Engineer: A tryptophan sits in a loop at this site on our target, the [ribosomal protein bS18]-alanine N-acetyltransferase from Eubacteriales.

The target sequence is MIVIRTMSERDSSAVWELEKKCFSVPWSEESIRAMFSEKGYWNLTARDDGSLVGYIGMKAVLDEADITNVAVDPDRRRQGIGKMLLRELLAKAGDMGIRRIFLEVRVSNTAARALYEQAGFRTVDVRKNYYEKPKEDAYIMVWENGERS

The starting minibinder, our first parent, is MRELNDVKRFRVEDFGEVAVRVYRKGKKIAVKLTIVGYDYDGFLYKGFTKVLREPSEEELERAIEEAAEFIRELAKKKGVKLVEIKE

Predicted structure:
């Protein structure tokens, strides 16, 4: 059974191991631990029978936030774990009074874009050559809580 | 009307673009910089954030420059080229 909980510092080693599975340039364990001493970081873990299978995070400032990371164990992808994490994070953001959440995504990453759109994100800007290695444009996407002006 | 308030933009060699952003909420202003890592799904572990309450123009400009200096110092420390993007 997938259980989603607030990440604590005790999760840092497991998160670091997952980072190494997911990314070619993972955050260091020290950087992951350092988040817990900074204000505004809000992270959720997904565990399946105690095993860490994913996490998601955001950095909030005032009533605005940026998605910091979304990671799902490569062996567990396409099982809706990323979708569960995102939905729970957005519910948390709503409870905190967060009005807007931003993210950047490579224009070629159609799977991630579909996930974000399904959760209510919309594209609001295109930044040319935003990414390196390879050079690629980014969509800037926003989720908004409440009415638009 | 813009969705983003980028007041300074930089190209970081091998990382991509970063920006100093200003966000206003009531009497508070956030000056922030996020750094996008070159793994497609993540940020580097640390950015710059400063929240000001009813700042003078000078206080706001100083905070913006603090954020810009943060990325200049980081780029120097990592030995990567940094170029400010002008319109």
């Amino acid at each position: 059974m997938i259980v989603i909980r607030t990440m604590s510092e005790r999760d840092s080693s497991a998160v670091w191991e997952l980072e190494k599975k997911c990314f070619s340039v993972p955050w260091s364990e020290e950087s992951i631990r350092a988040m817990f001493s900074e204000k505004g970081y809000w992270n959720l873990t997904a565990r399946d029978d105690g095993s860490l299978v994913g996490y998601i995070g955001m950095k909030a400032v005032l009533d605005e936030a940026d998605i910091t990371n979304v990671a799902v164990d490569p062996d567990r992808r396409r099982q809706g774990i990323g979708k569960m994490l995102l939905r729970e994070l957005l519910a948390k953001a709503g409870d905190m009074g967060i009005r807007r959440i931003f993210l950047e995504v490579r224009v070629s990453n159609t799977a991630a874009r579909a996930l974000y759109e399904q959760a209510g994100f919309r594209t609001v800007d295109v930044r040319k050559n935003y990414y390196e290695k390879p050079k690629e444009d980014a969509y800037i996407m926003v989720w908004e809580n409440g009415e638009r002006s | 009307m813009r969705e983003l308030n980028d007041v300074k933009r930089f190209r970081v060699e091998d990382f991509g673009e970063v920006a100093v952003r200003v966000y206003r909420k009531g009497k508070k202003i956030a000056v922030k910089l996020t750094i996008v890592g070159y793994d497609y799904d993540g940020f580097l572990y640390k950015g710059f954030t400063k929240v000001l309450r009813e700042p003078s123009e000078e206080e706001l400009e100083r905070a913006i420059e603090e954020a810009a200096e943060f990325i200049r110092e980081l780029a120097k420390k990592k030995g990567v080229k940094l170029v400010e993007i002008k319109e």

Analyst: All structures and binding outcomes here are computational estimates, and none has been measured.

Engineer: Is binding diminished in the Y45L variant?

Analyst: No, it is predicted to be about the same. The binder's loop residue Tyr45 rests against target Trp27 and Ser31. Leucine keeps the first contact and trades the second for a backbone hydrogen bond to target Tyr41. The parent stays.

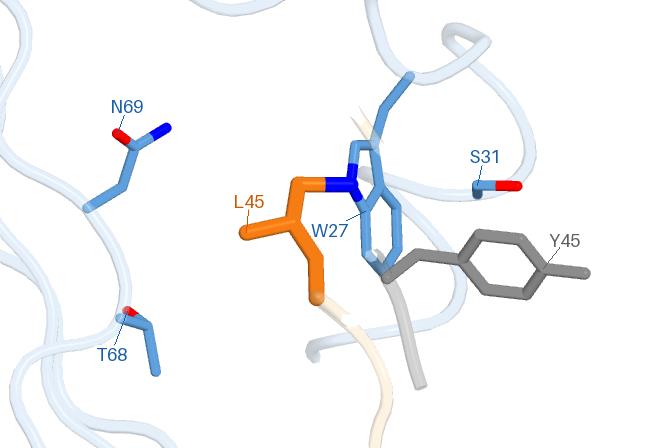
Y45L, with the old side chain gray, the new one orange, and target residues including Trp27 and Ser31 blue. In every panel, a dashed line is a polar contact in that particular model; a bond that most other predictions lack is treated as absent in the text.

Engineer: Is the D6M version a better binder than the parent?

Analyst: No, it is modelled as poorer. The binder's loop residue Asp6 forms a salt bridge with target Arg127. Methionine cannot supply that charge, and the variant has no reliable pose.

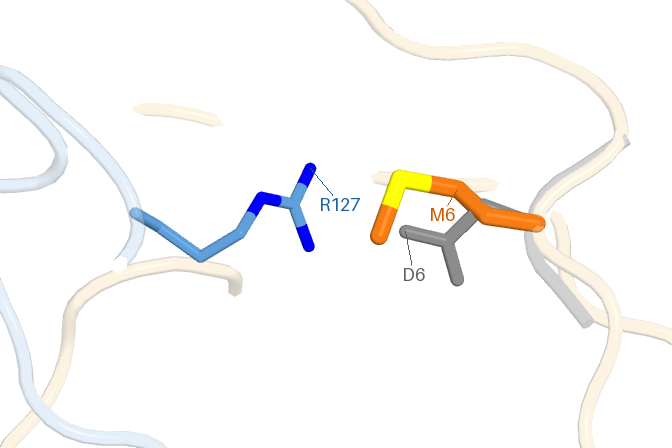
D6M overlaid on the parent's pose, beside target Arg127.

Engineer: Can I order I35R without losing binding?

Analyst: Yes, predicted binding improves greatly. The binder's loop residue Ile35 has no steady contact, whereas arginine lies against target Tyr130 and hydrogen-bonds to its backbone. Its reach and polar tip probably help, though the whole pose also shifts. This becomes the parent.

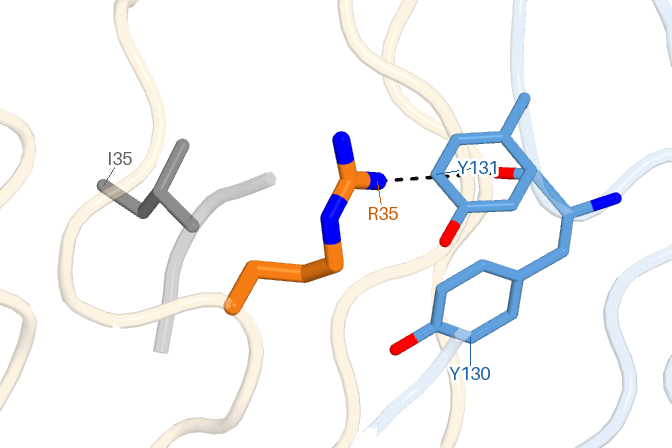
I35R beside target Tyr130 and Tyr131.

Engineer: Does Y38R diminish binding?

Analyst: No, computed binding is about level. The binder's loop residue Tyr38 hydrogen-bonds to target Glu104 and Tyr131. Arginine instead pairs with target Glu19 and meets Phe23, Pro26 and Trp27, apparently an even trade. The parent stays.

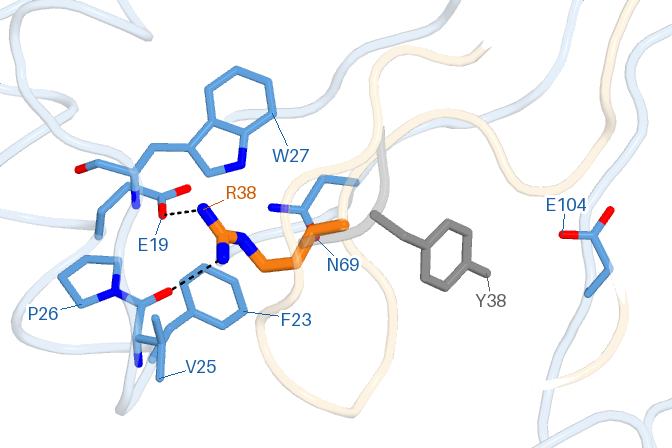
Y38R among target Glu19, Phe23, Pro26, Trp27 and Glu104.

Engineer: Does E3M bind better than the parent?

Analyst: No, it is predicted to be far poorer. The binder's loop residue Glu3 forms salt bridges with target Arg100 and Arg122. Methionine yields no dependable pose, so the contacts leave the cause unclear.

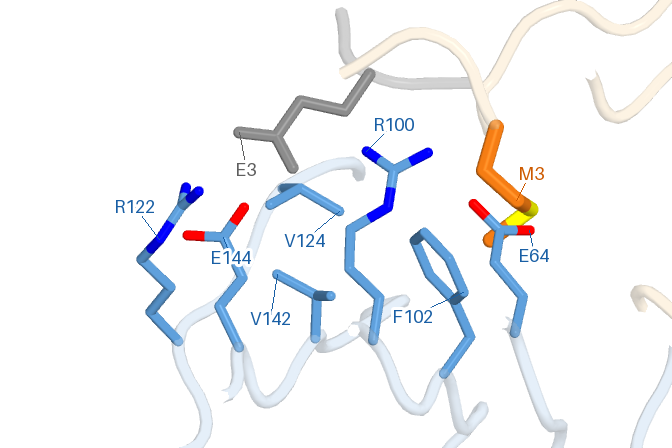
E3M overlaid on the parent's pose, near target Arg100, Phe102 and Arg122.

Engineer: Is A30L safe to order?

Analyst: No, binding is expected to drop sharply. Ala30, on the binder's third strand, sits against target Leu62. No convincing pose emerges with leucine, perhaps because there is room only for a small side chain.

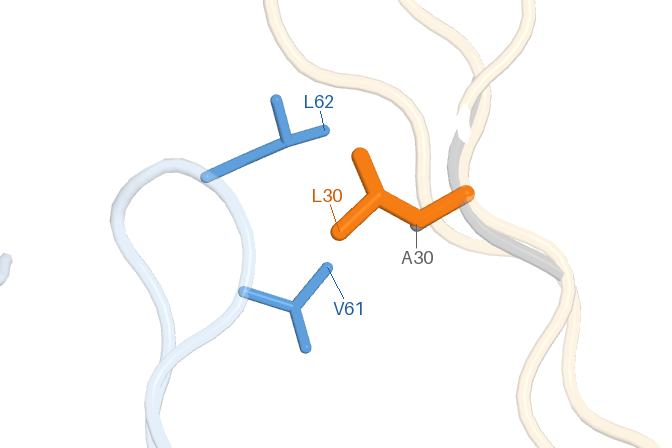
A30L overlaid on the parent's pose, beside target Val61 and Leu62.

Engineer: Is binding diminished with D6E?

Analyst: Yes, greatly, in the prediction, and the pose is uncertain. Glutamate keeps the charge but adds a methylene group, suggesting that the pairing with target Arg127 depends on length too.

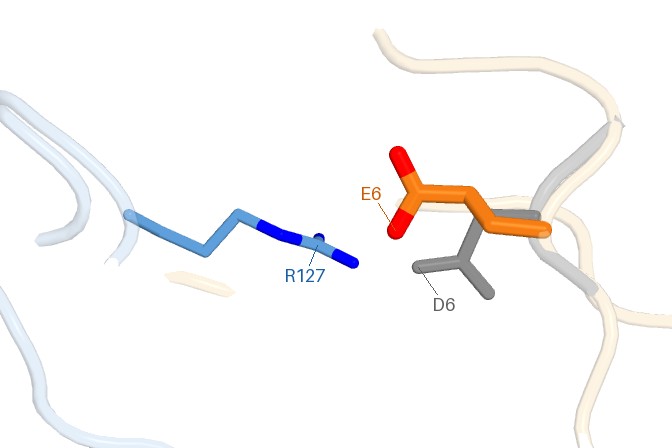
D6E overlaid on the parent's pose, beside target Arg127.

Engineer: Do E3K, Y23S and L44K together make a better binder?

Analyst: No, it is modelled as on par, so the parent stays. In the binder's loops, Lys3 loses the salt bridges and Lys44 loses leucine's contacts with target Trp27 and Ser31. On its second strand, Tyr23 covers target Leu62 through Glu64, which serine only grazes. A new salt bridge from binder Arg21 to target Asp66 may compensate.

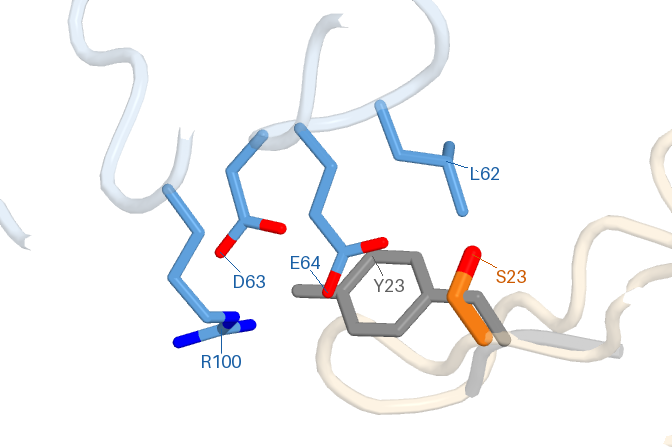
Y23S beside target Leu62, Asp63 and Glu64.

Engineer: Can I order D6K, G37N and T49F together without losing binding?

Analyst: No, predicted binding falls steeply, with no trustworthy pose. In the parent, loop residue Gly37 hydrogen-bonds through its backbone to target Trp27, and fourth-strand Thr49 touches target Val61. Both gain bulk, while binder Lys6 may repel target Arg127. No single cause is isolated.

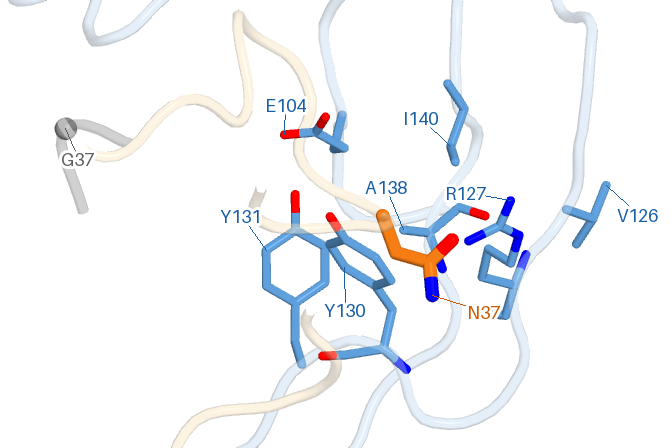
G37N overlaid on the parent's pose, near target Glu104, Arg127, Tyr130 and Tyr131.

Engineer: Do F15K, Y23S and K25F diminish binding?

Analyst: Yes, the computed loss is large. All lie on the binder's second strand. Position 15 hardly reaches the target either way, Ser23 trades tyrosine's packing for a hydrogen bond to target Glu64, and Phe25 gives up lysine's salt bridge to target Asp63. That acidic patch may prefer a positive partner.

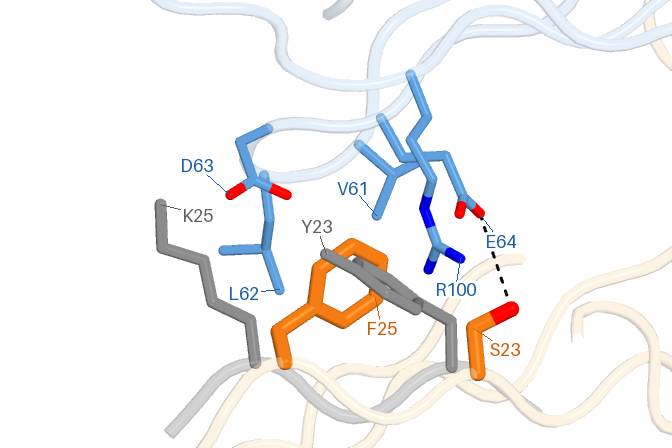
K25F and Y23S beside target Leu62, Asp63 and Glu64.

Engineer: Is the variant with L4V, E13D and R21H a better binder?

Analyst: No, it is predicted to be much poorer. The binder's loop residue Leu4 touches target Phe102 and Ile140, while the shorter valine reaches only Phe102. Binder Asp13 loses a marginal loop contact, and second-strand His21 hydrogen-bonds to target Glu64. Their effects cannot be separated.

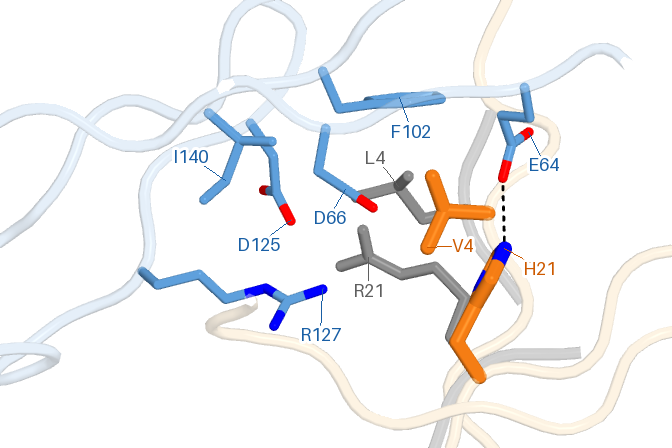
L4V and R21H near target Glu64, Phe102 and Ile140.

Engineer: Is it safe to order D14W, Y23N and K46N together?

Analyst: No, expected binding drops. In the binder's loops, Trp14 loses a backbone hydrogen bond to target Glu132, and Asn46 leaves target Glu38 for Tyr41. Binder Asn23 keeps the bond to target Asp63 but no longer covers Leu62. Any of these could contribute.

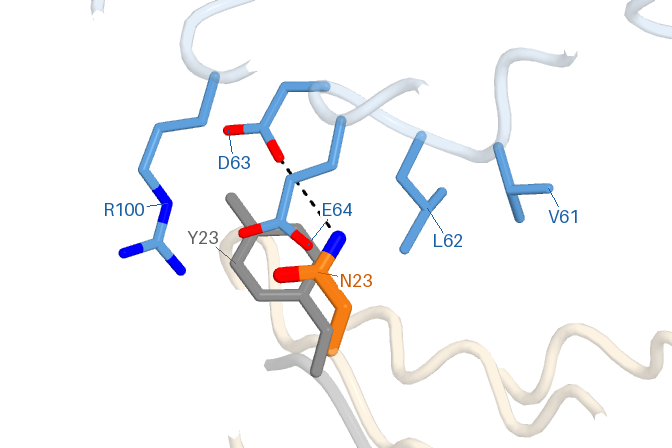
Y23N beside target Leu62, Asp63 and Glu64.

Engineer: Is binding diminished with D14N, R35Y and K46L?

Analyst: Yes, modelled binding is far weaker, and the pose shifts. Binder Asn14 adds a hydrogen bond to target Lys133, but binder Tyr35 loses the bond to target Tyr130, and binder Leu46 loses target Glu38. Those losses plausibly outweigh the gain.

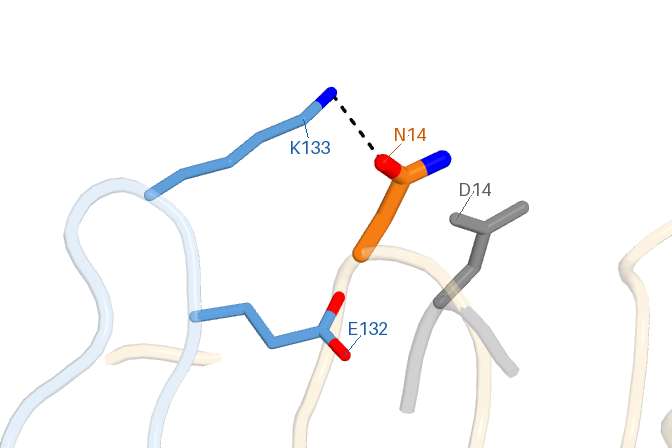
D14N beside target Glu132 and Lys133.

Engineer: Does K46L alone bind better than the parent?

Analyst: No, it is computed to be far poorer, without a settled pose. Binder Lys46 both touches target Glu38 and pairs with its charge, so a branched hydrocarbon probably suits that acidic neighbour badly.

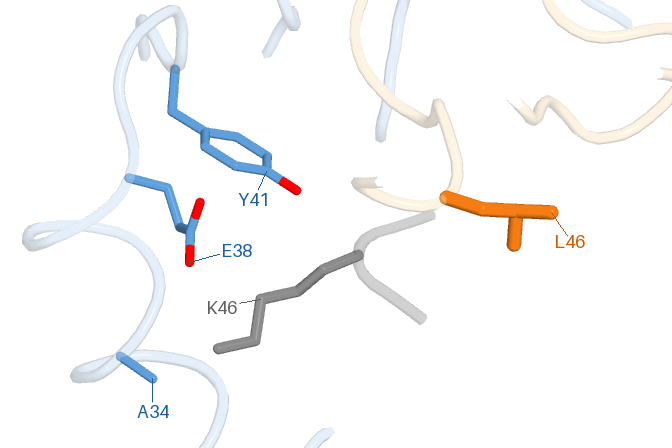
K46L overlaid on the parent's pose, near target Ala34, Glu38 and Tyr41.

Engineer: Can I order K28Q without losing binding?

Analyst: Yes, binding is expected to hold steady. On the binder's third strand, either side chain leans on target Leu62, so the charge seems dispensable. The parent stays.

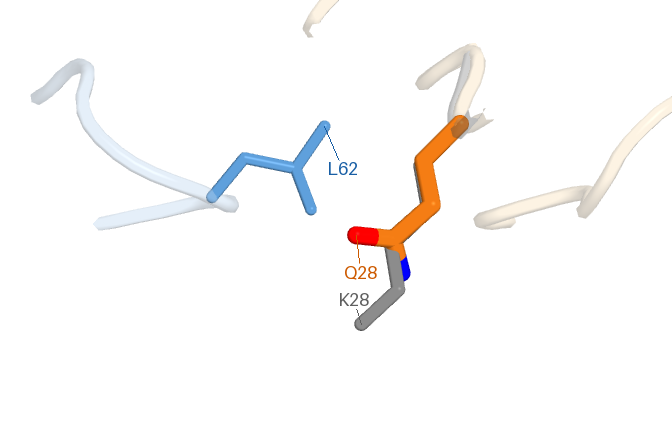
K28Q beside target Leu62.

Engineer: Do D14Q, K25W and K32Y diminish binding?

Analyst: Yes, predicted binding declines. Binder Gln14 adds a hydrogen bond to target Lys133. On the binder's strands, Trp25 and Tyr32 make packing contacts but forfeit salt bridges to target Asp63 and Asp66, respectively, which may be the cost.

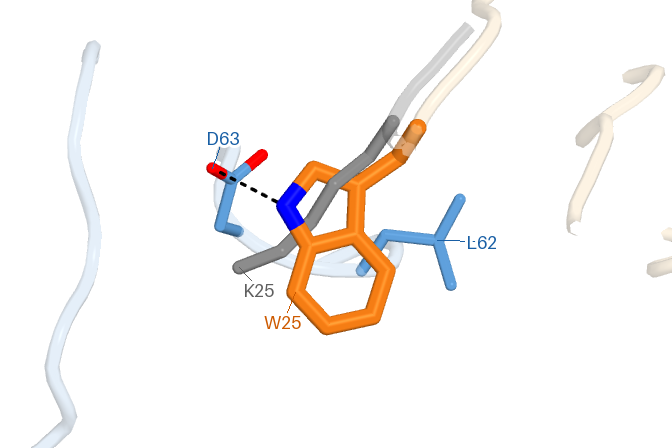
K25W beside target Leu62 and Asp63.

Engineer: Is the L4W version a better binder?

Analyst: No, it is modelled as far poorer. Like valine, tryptophan keeps target Phe102 but loses Ile140, and binder Ala30 comes away from target Leu62. Shape appears to matter beyond hydrophobicity here.

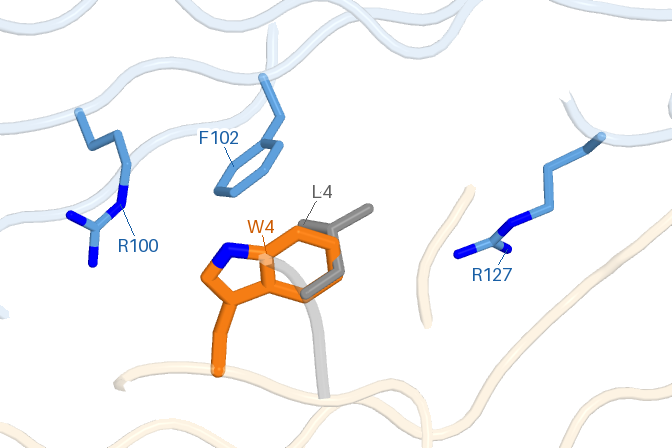
L4W near target Arg100, Phe102 and Arg127, with the parent overlaid on the new pose.

Engineer: Is it safe to order E3L, Y23S and Y45L together?

Analyst: Yes, predicted binding improves. Binder Leu3 exchanges salt bridges for contact with target Phe102, and binder Ser23 only brushes the target. The parent's Tyr45 has no steady contact, but leucine nestles among target Trp27, Ser31, Ala34, Met35, Glu38 and Tyr41. That partly hydrophobic patch may explain the gain, though Y45L alone is neutral in the starting design, so no replacement takes sole credit. This becomes the parent.

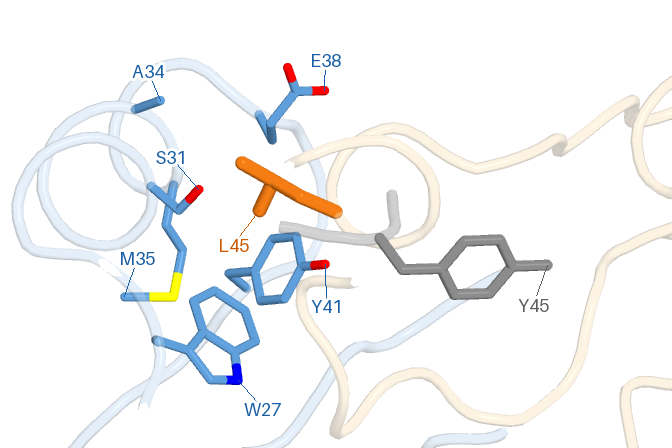
Y45L among target Trp27, Ala34, Met35 and Tyr41, with the previous parent overlaid on the new pose.

Engineer: Is binding diminished in the G37L variant?

Analyst: Yes, computed binding falls. Binder Gly37's backbone bond to target Trp27 disappears, and binder Asp39 and Leu45 also lose that ring. The loop may need glycine's small size or flexibility.

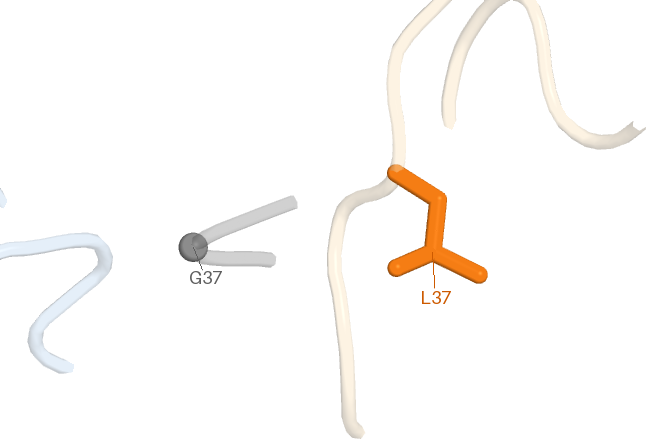
G37L with the parent overlaid on the new pose and no target residue near enough to draw.

Engineer: Which design is best overall?

Analyst: The one carrying E3L, Y23S, I35R and Y45L. It has a confidently modelled interface and is predicted to bind far better than the start.

Its sequence is MRLLNDVKRFRVEDFGEVAVRVSRKGKKIAVKLTRVGYDYDGFLLKGFTKVLREPSEEELERAIEEAAEFIRELAKKKGVKLVEIKE

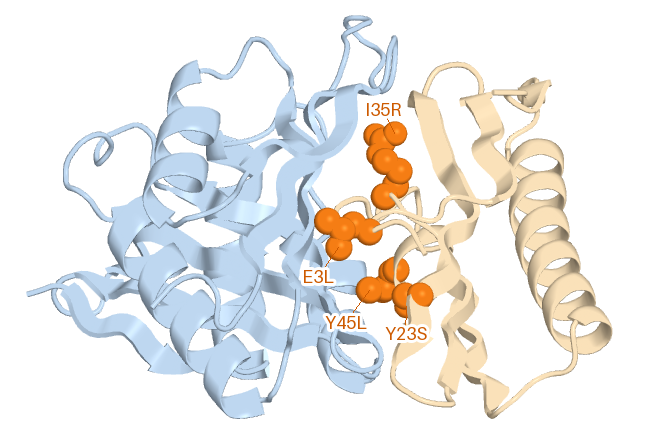
The final complex, with the target pale blue, the binder pale orange and the replaced side chains as orange spheres.

Engineer: What does this target want from a binder?

Analyst: The predictions favor an arginine at binder position 35 reaching target Tyr130, a short acid at 6 for target Arg127, and leucine at 4 against target Phe102 and Ile140. They favor small residues at binder positions 30 and 37, beside target Leu62 and Trp27, and lysine at 46 beside target Glu38. Leucines at binder positions 3 and 45 with serine at 23 are favored as a set. Less certainly, binder lysines at 25 and 32 suit target Asp63 and Asp66.

In the binder, the predictions argue against adding bulk at 30 or 37, resizing Leu4, lengthening or neutralizing Asp6, and putting leucine at 46.